Minibinder design against a Nocardioides cupin domain-containing protein

Target sequence: MEEPTYLPGLIGMLEPFEDKPRAQNVLVAQDAHVVLFEFAAGQTLHEHQAHHAVIVQCLAGHLRFEVGGAEHDLRPGDLIHLPPKLPHAVHALDDSTMTVTMLVAGER

Starting binder sequence: MTYEEVAELLGEEVATNLWAEELNTQGMKPTKKPVILFIKKAGDFTLIVYLLNGKFRAIIYDEKENKKYIFAIDFLKEEFELLSQ

Modelled complex:
């Protein structure tokens, strides 16, 4: 039986790189991994894809999320679900903290 | 190696960690020296993953057959290239 994992303080945990966001896998569970992203205003995570379905959440700041020819604003409390292998990009309008919860028990 | 191959051979945690590190390398300038990112064993295989000139490369050592394979990895493009044996 897997034990619960408590991880406080995600906002501000990472320092972005000078010219690009920083990513770090911060939680590993049997069915999900959480990858934390920290952006300085103006930074872009260029087009990429995840290999599992993901839930993307903005914890702080303001992100412009680009997927499927559309743009979505993500503010604290907003989220978006993506199926596997759907290309997307993320631009930070403000200093921002974002999580990507990878649903690793699902099919790739 | 593809994401799927890494996940199946070495587990989902290794695959997620490599995916995150690949995103950290977006737009990096070429480097002259390899940077080893991790070394992982899975049964009779040893995987060494490193970054060289902005590209992920892997060495898979088959300890049972005493064979070595070197691959270029690009999870973000779903491309795979065998560089040498």
């Amino acid at each position: 039986m897997e034990e619960p994992t408590y991880l406080p303080g995600l906002i501000g945990m990472l320092e972005p790189f000078e010219d690009k966001p920083r990513a770090q896998n911060v939680l590993v569970a049997q069915d999900a991994h959480v990858v934390l992203f920290e952006f300085a205003a103006g930074q872009t995570l260029h087009e990429h894809q995840a290999h599992h379905a993901v839930i993307v959440q903005c914890l702080a700041g303001h992100l412009r999320f680009e997927v499927g020819g559309a743009e979505h604003d993500l503010r604290p409390g907003d989220l978006i679900h993506l199926p596997p292998k759907l290309p997307h990009a993320v631009h930070a309008l403000d200093d921002s903290t974002m999580t990507v919860t990878m649903l690793v028990a699902g099919e790739r | 190696m593809t994401y799927e191959e890494v996940a199946e051979l070495l587990g989902e945690e290794v695959a997620t960690n490599l995916w995150a590190e690949e995103l950290n390398t977006q737009g990096m300038k070429p480097t002259k020296k390899p940077v080893i990112l991790f070394i992982k064993k899975a049964g009779d295989f040893t995987l060494i993953v490193y970054l060289l000139n902005g590209k992920f490369r892997a060495i898979i050592y088959d300890e049972k057959e005493n064979k070595k394979y070197i691959f270029a990895i690009d999870f973000l493009k779903e491309e795979f290239e065998l560089l040498s044996q």

The site on this cupin combined strand residues, including A23, N25, V35, F37, L45 and M102, with loops, notably the histidine-rich stretch from H46 to H52. The 85-residue binder met it mainly through helix 2, where W19 and L23 covered hydrophobic side chains and E12, T16, N17 and N24 made hydrogen bonds. All structures and binding effects here are computed estimates, and confirming them would take experiments.

Each variant was compared with the template, the best design up to that point. Residues belong to the binder unless marked as the target's.

1. E4->A, A7->F and N24->R together ranked far worse. In helix 1, A4 still touched target R108 but had no charge to complement it, while F7 reached target H51. In helix 2, R24 gave up asparagine's packing on target F17 and A23 and its hydrogen bond to the A23 backbone, a plausible cost. The starting design remained the template.

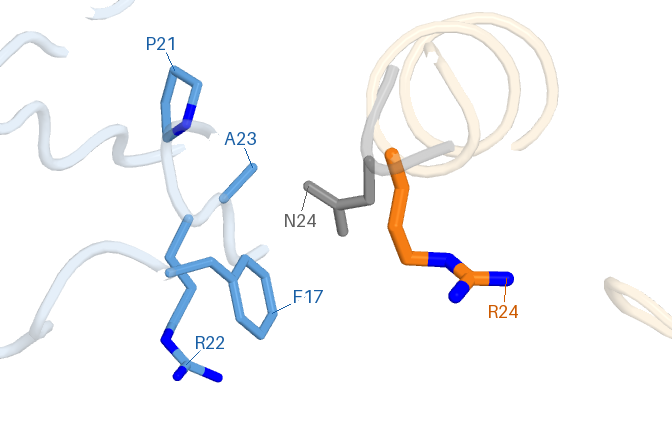
N24->R beside target F17, P21, R22 and A23, with the old side chain gray, the new one orange and target residues blue. The close-ups each come from a single predicted structure, whose polar contacts are dashed; the discussion ignores those that don't recur across predictions.

2. K40->Q with L76->F came out ahead in the prediction. Position 40, in strand 1, stayed out of contact. Loop residue L76 had only grazed target H48 and Q49, whereas F76 made a backbone hydrogen bond to target Q49. The larger ring may have seated the loop better, though neither mutation was tried alone. Both entered the template.

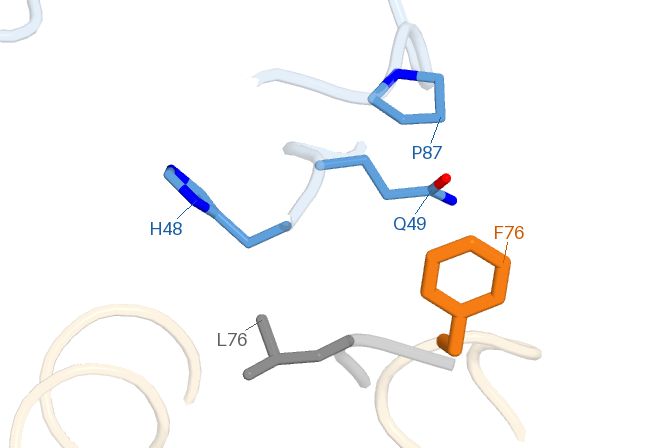
L76->F with target H48, Q49 and P87.

3. N24->Y with Q26->N was strongly disfavored by the calculation, which found no reliable placement for the binder. N24 and the nearby loop residue Q26 had bonded to the target backbone at A23 and H46, respectively. A bulky ring and a shortened amide may have been unable to keep those bonds.

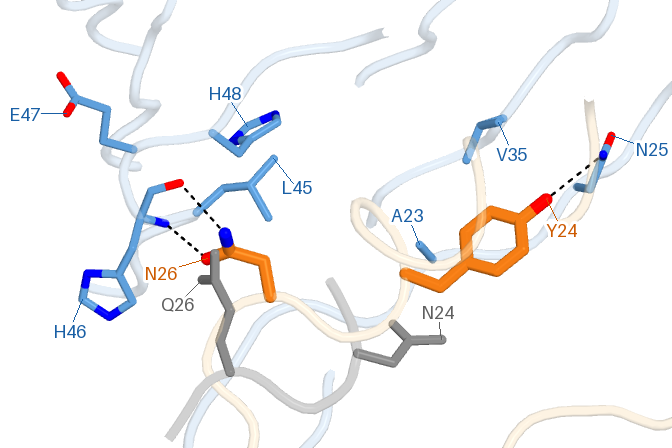
N24->Y and Q26->N near target A23, N25, L45 and H46.

4. Y3->E and N17->Q made binding much less likely, by the model, and left the binding mode uncertain. Y3 in helix 1 had lain against target H51 and H52, hydrogen bonding to the latter, and N17 had bonded to target N25. Losing the ring or lengthening the amide could each have been responsible.

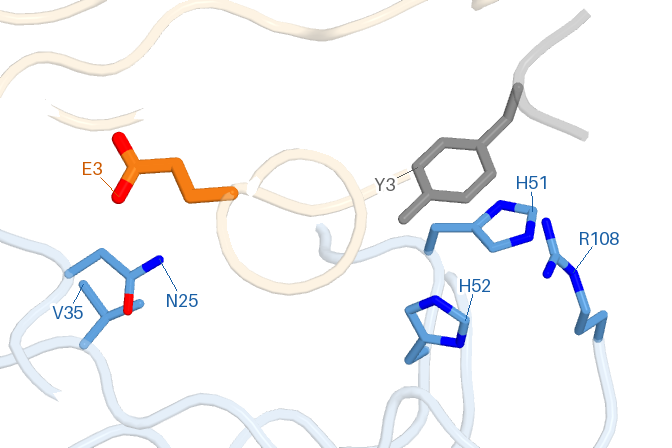
Y3->E, laid onto the earlier design's pose, with target H51, H52 and R108.

5. The variant with E13->L and E78->F fell far behind in the prediction and had no well-defined pose. E13 had rested on target V28. E78, in strand 5, had made a hydrogen bond to target H51 and a salt bridge to target K85, neither of which a phenyl ring can supply.

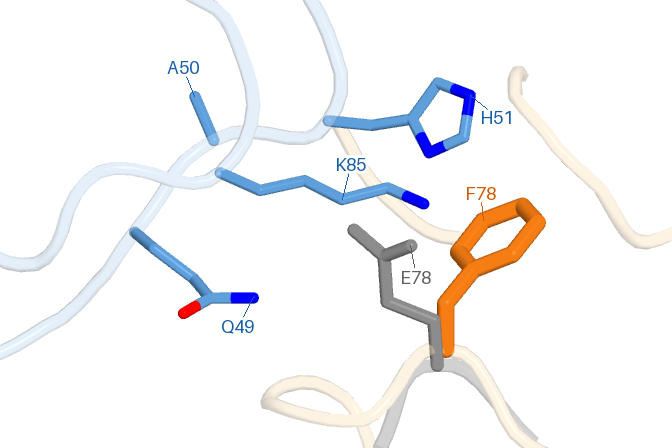
E78->F, laid onto the earlier design's pose, with target Q49, A50, H51 and K85.

6. E12->G, L23->E and F76->M were predicted to weaken binding greatly, and no dependable complex emerged. Glycine removed E12's links to target H52, V104 and R108 and can destabilize a helix. Glutamate put a charge where leucine had covered target F37, L45 and H48, and methionine replaced the ring near target Q49. Their separate effects were unresolved.

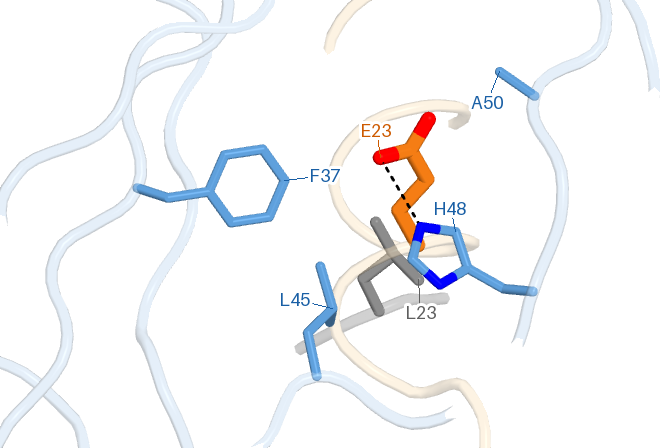
L23->E among target F37, L45, H48 and A50.

7. With E12->V and N24->V, the design ranked far worse and could not be placed with confidence. Valine offers no side-chain hydrogen bond to target H52 or the target A23 backbone, and no charge for target R108. Its branching near the backbone may also have suited helix 2 poorly.

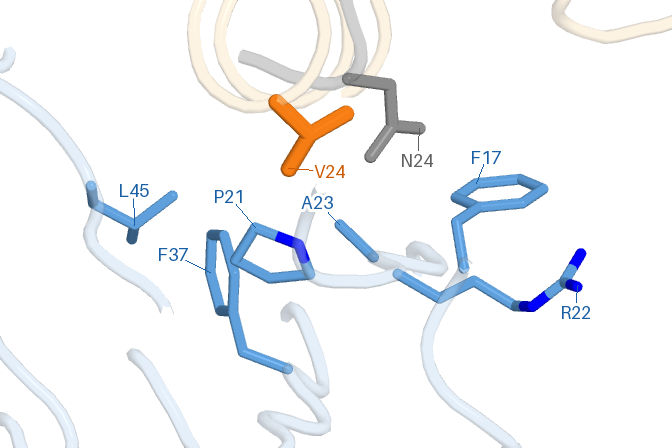
N24->V near target F17, P21, R22 and A23.

8. E21->Q alone was disfavored by the calculation. Neither side chain at this helix 2 position held a target contact. Nearby, N17 lost its hydrogen bond to target N25 while T16 gained one, but this exchange did not clearly explain the result.

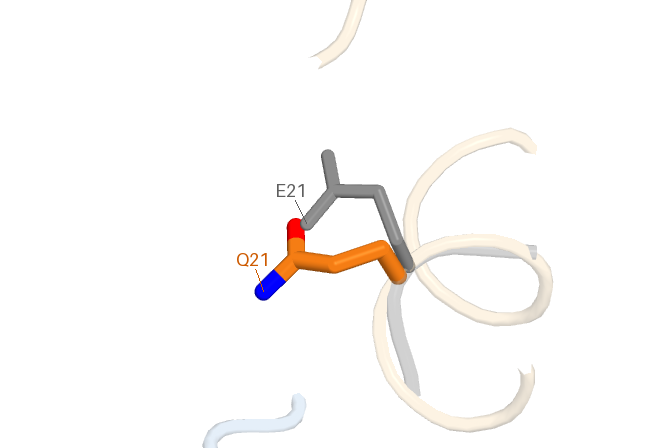
E21->Q, with no target residue close enough to be drawn.

9. E13->H, L23->Y and N24->V left the binder far less likely to bind, by the model, with no convincing pose. Histidine replaced the contact with target V28, and valine again removed the amide that bonded to target A23. Tyrosine may have been too large for leucine's place against target F37, L45 and H48.

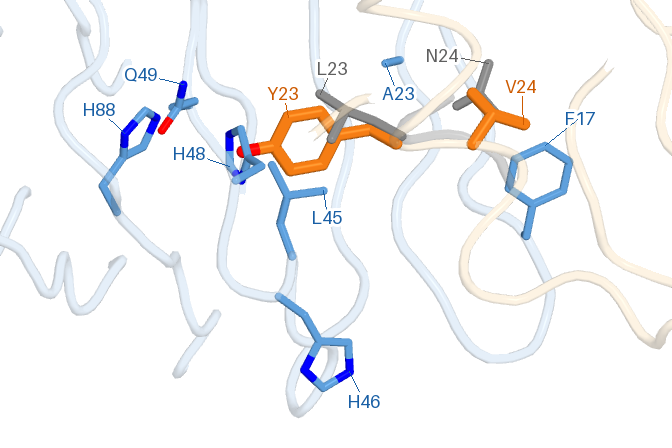
L23->Y and N24->V, laid onto the earlier design's pose, with target F17, A23, L45 and H48.

10. E4->M with A7->L came out behind in the prediction. Both new side chains lay against target R108, but E4's hydrogen bond to target H51 disappeared, as did Y3's hold on target H52. Nonpolar packing seemed a poor substitute for these interactions.

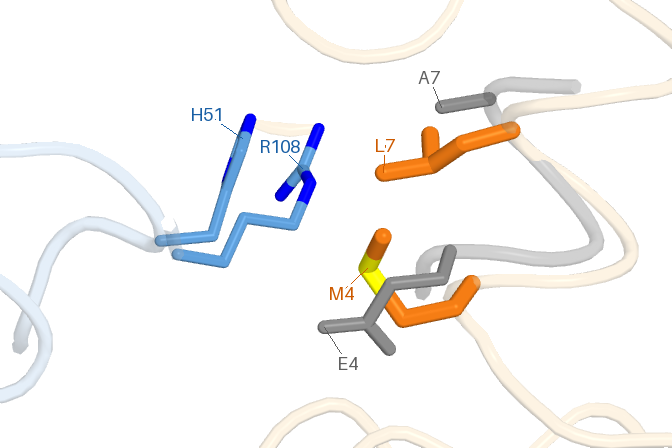
E4->M and A7->L with target H51 and R108.

11. E4->D was predicted to strengthen binding. The shorter acid traded the hydrogen bond to target H51 for a salt bridge to target R108. Elsewhere, F76 gained packing on target E47 and H48, and E78 on target K85, while W19 lost touch with target H48 and V100. The charge pair and closer loop packing probably outweighed the losses, and D4 joined the template.

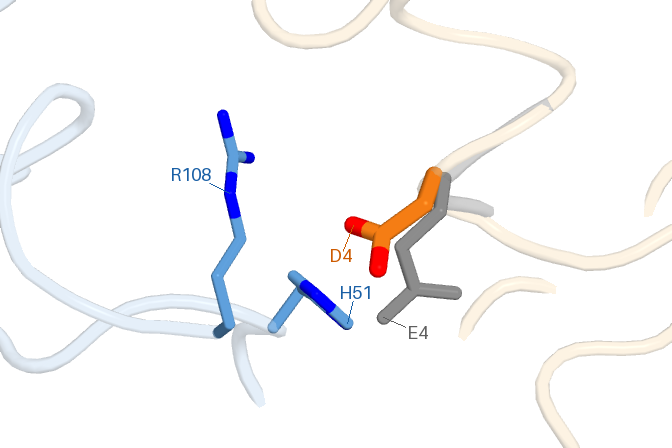
E4->D with target H51 and R108.

12. F38->E ranked far worse. This strand 1 position had no stable target contact before or after, yet F76 lost its bond to target Q49 and Y3 its bond to target H52. Replacing an aromatic residue with a charge may have disturbed the binder's own core.

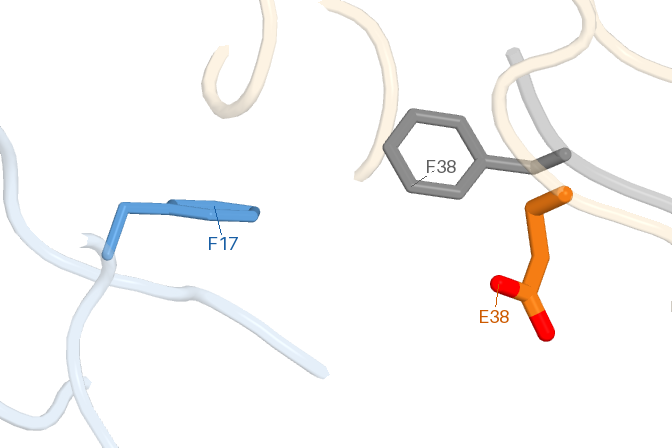
F38->E with target F17.

13. The calculation heavily disfavored N24->D with F75->T. D24 kept asparagine's contacts with target F17, K20 and A23, and loop position 75 only brushed the target in either form. However, the binder shifted, and F76 left target P87 while Y3 lost its bond to target H52. Either the new charge or the missing ring could have caused this.

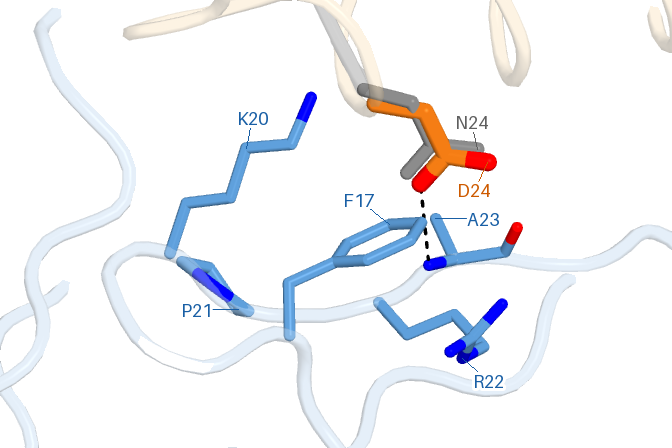
N24->D with target F17, K20, P21, R22 and A23.

14. N24->L with F76->T finished well behind the template in the prediction. L24 packed on target R22 and A23 but lost target F17 and the bond to the A23 backbone. The small T76 kept none of phenylalanine's contacts with target E47, H48, Q49 and P87, so two parts of the interface were eroded at once.

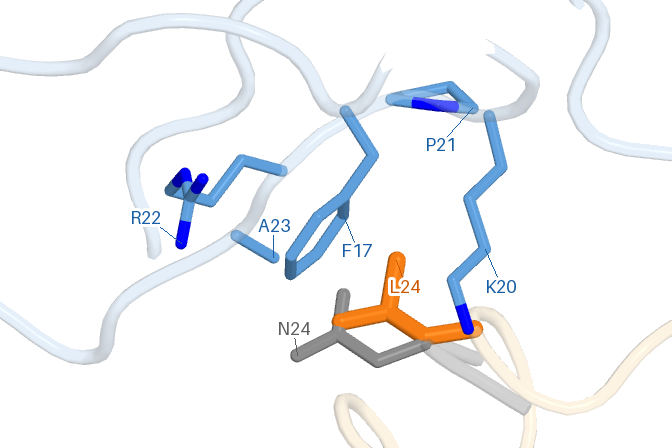
N24->L with target F17, K20, P21, R22 and A23.

15. A7->S, A15->L and E21->Q together were favored by the calculation. S7 just reached target R108, and L15 and Q21, in helix 2, made no lasting target contact. A20 newly packed on target A23, perhaps reflecting a better-seated helix, but the contacts explained little. All three were carried forward, although Q21 alone had ranked worse on an earlier template.

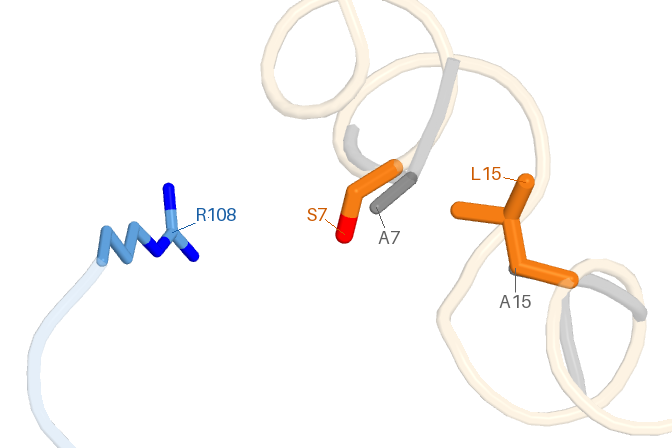
A7->S and A15->L with target R108.

16. For E8->M with L23->I, the model predicted much weaker binding. Position 8, in helix 1, stayed clear of the target. I23 kept leucine's partners and added target A23, but A20 lost that contact and Y3 left target H52. Isoleucine's different branching may have nudged the helix, though M8 could also have contributed.

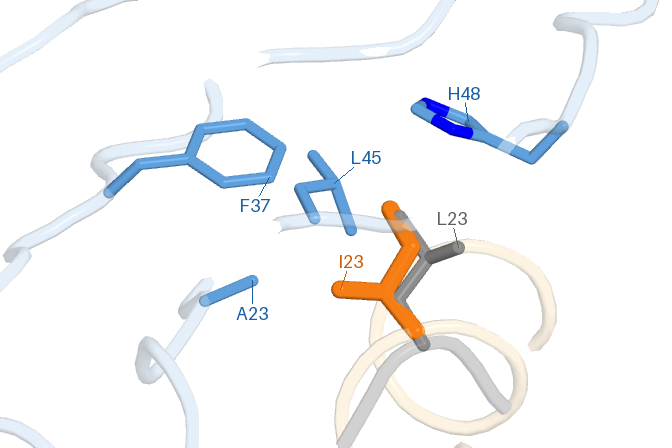
L23->I with target A23, F37, L45 and H48.

17. Q26->N on its own ranked worse. Glutamine had packed on target H46 and bonded to its backbone, whereas N26 kept neither interaction and made a backbone hydrogen bond to target K20. Y3 also lost target H52. The amide apparently needed glutamine's extra reach.

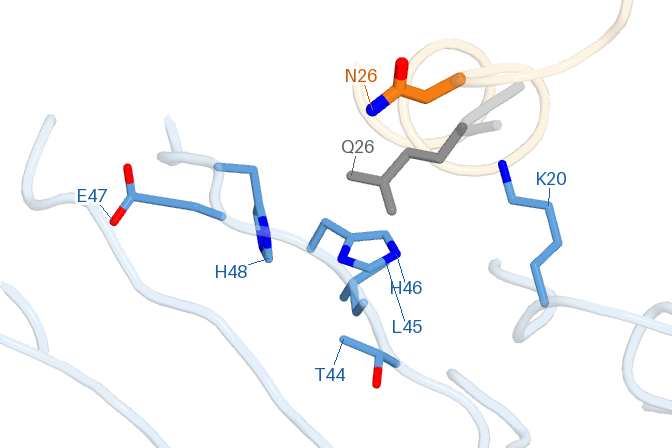
Q26->N with target K20, L45, H46 and H48.

The best design was variant 15, carrying E4->D, A7->S, A15->L, E21->Q, K40->Q and L76->F. It ranked far better than the start and had a confidently predicted interface.

Final binder sequence: MTYDEVSELLGEEVLTNLWAQELNTQGMKPTKKPVILFIQKAGDFTLIVYLLNGKFRAIIYDEKENKKYIFAIDFFKEEFELLSQ

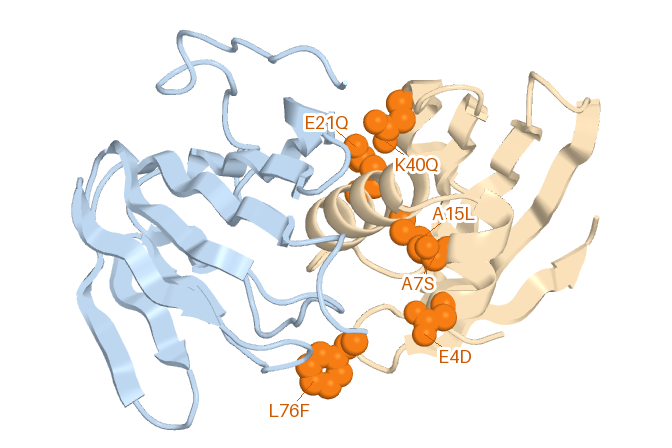
The final complex, with the target pale blue, the binder pale orange and side chains that differ from the start as orange spheres.

For this target, the predictions favor a hydrophobic center on helix 2: tryptophan at 19 against target V35, F37, A50 and M102, and leucine at 23 against target F37, L45 and H48. Around it they favor polar side chains of the right length, with E12 bonding to target H52, T16 to target H33, N17 to target N25, and N24 and Q26 to the target backbone at A23 and H46. Along the histidine-rich loop they favor aromatic rings at 3 and 76, and an acid at 78 for target H51 and K85. Aspartate was preferred to glutamate at 4, although its salt bridge to target R108 did not persist in the final model.

The predictions argue against shortening Q26 or putting a charge at 38. Every variant that replaced L23 or N24, or made an interface acid nonpolar, also fell behind, but those changes always came with other mutations, so the evidence for each position is less certain. T16 and W19 were never varied, and their importance is inferred from contacts alone.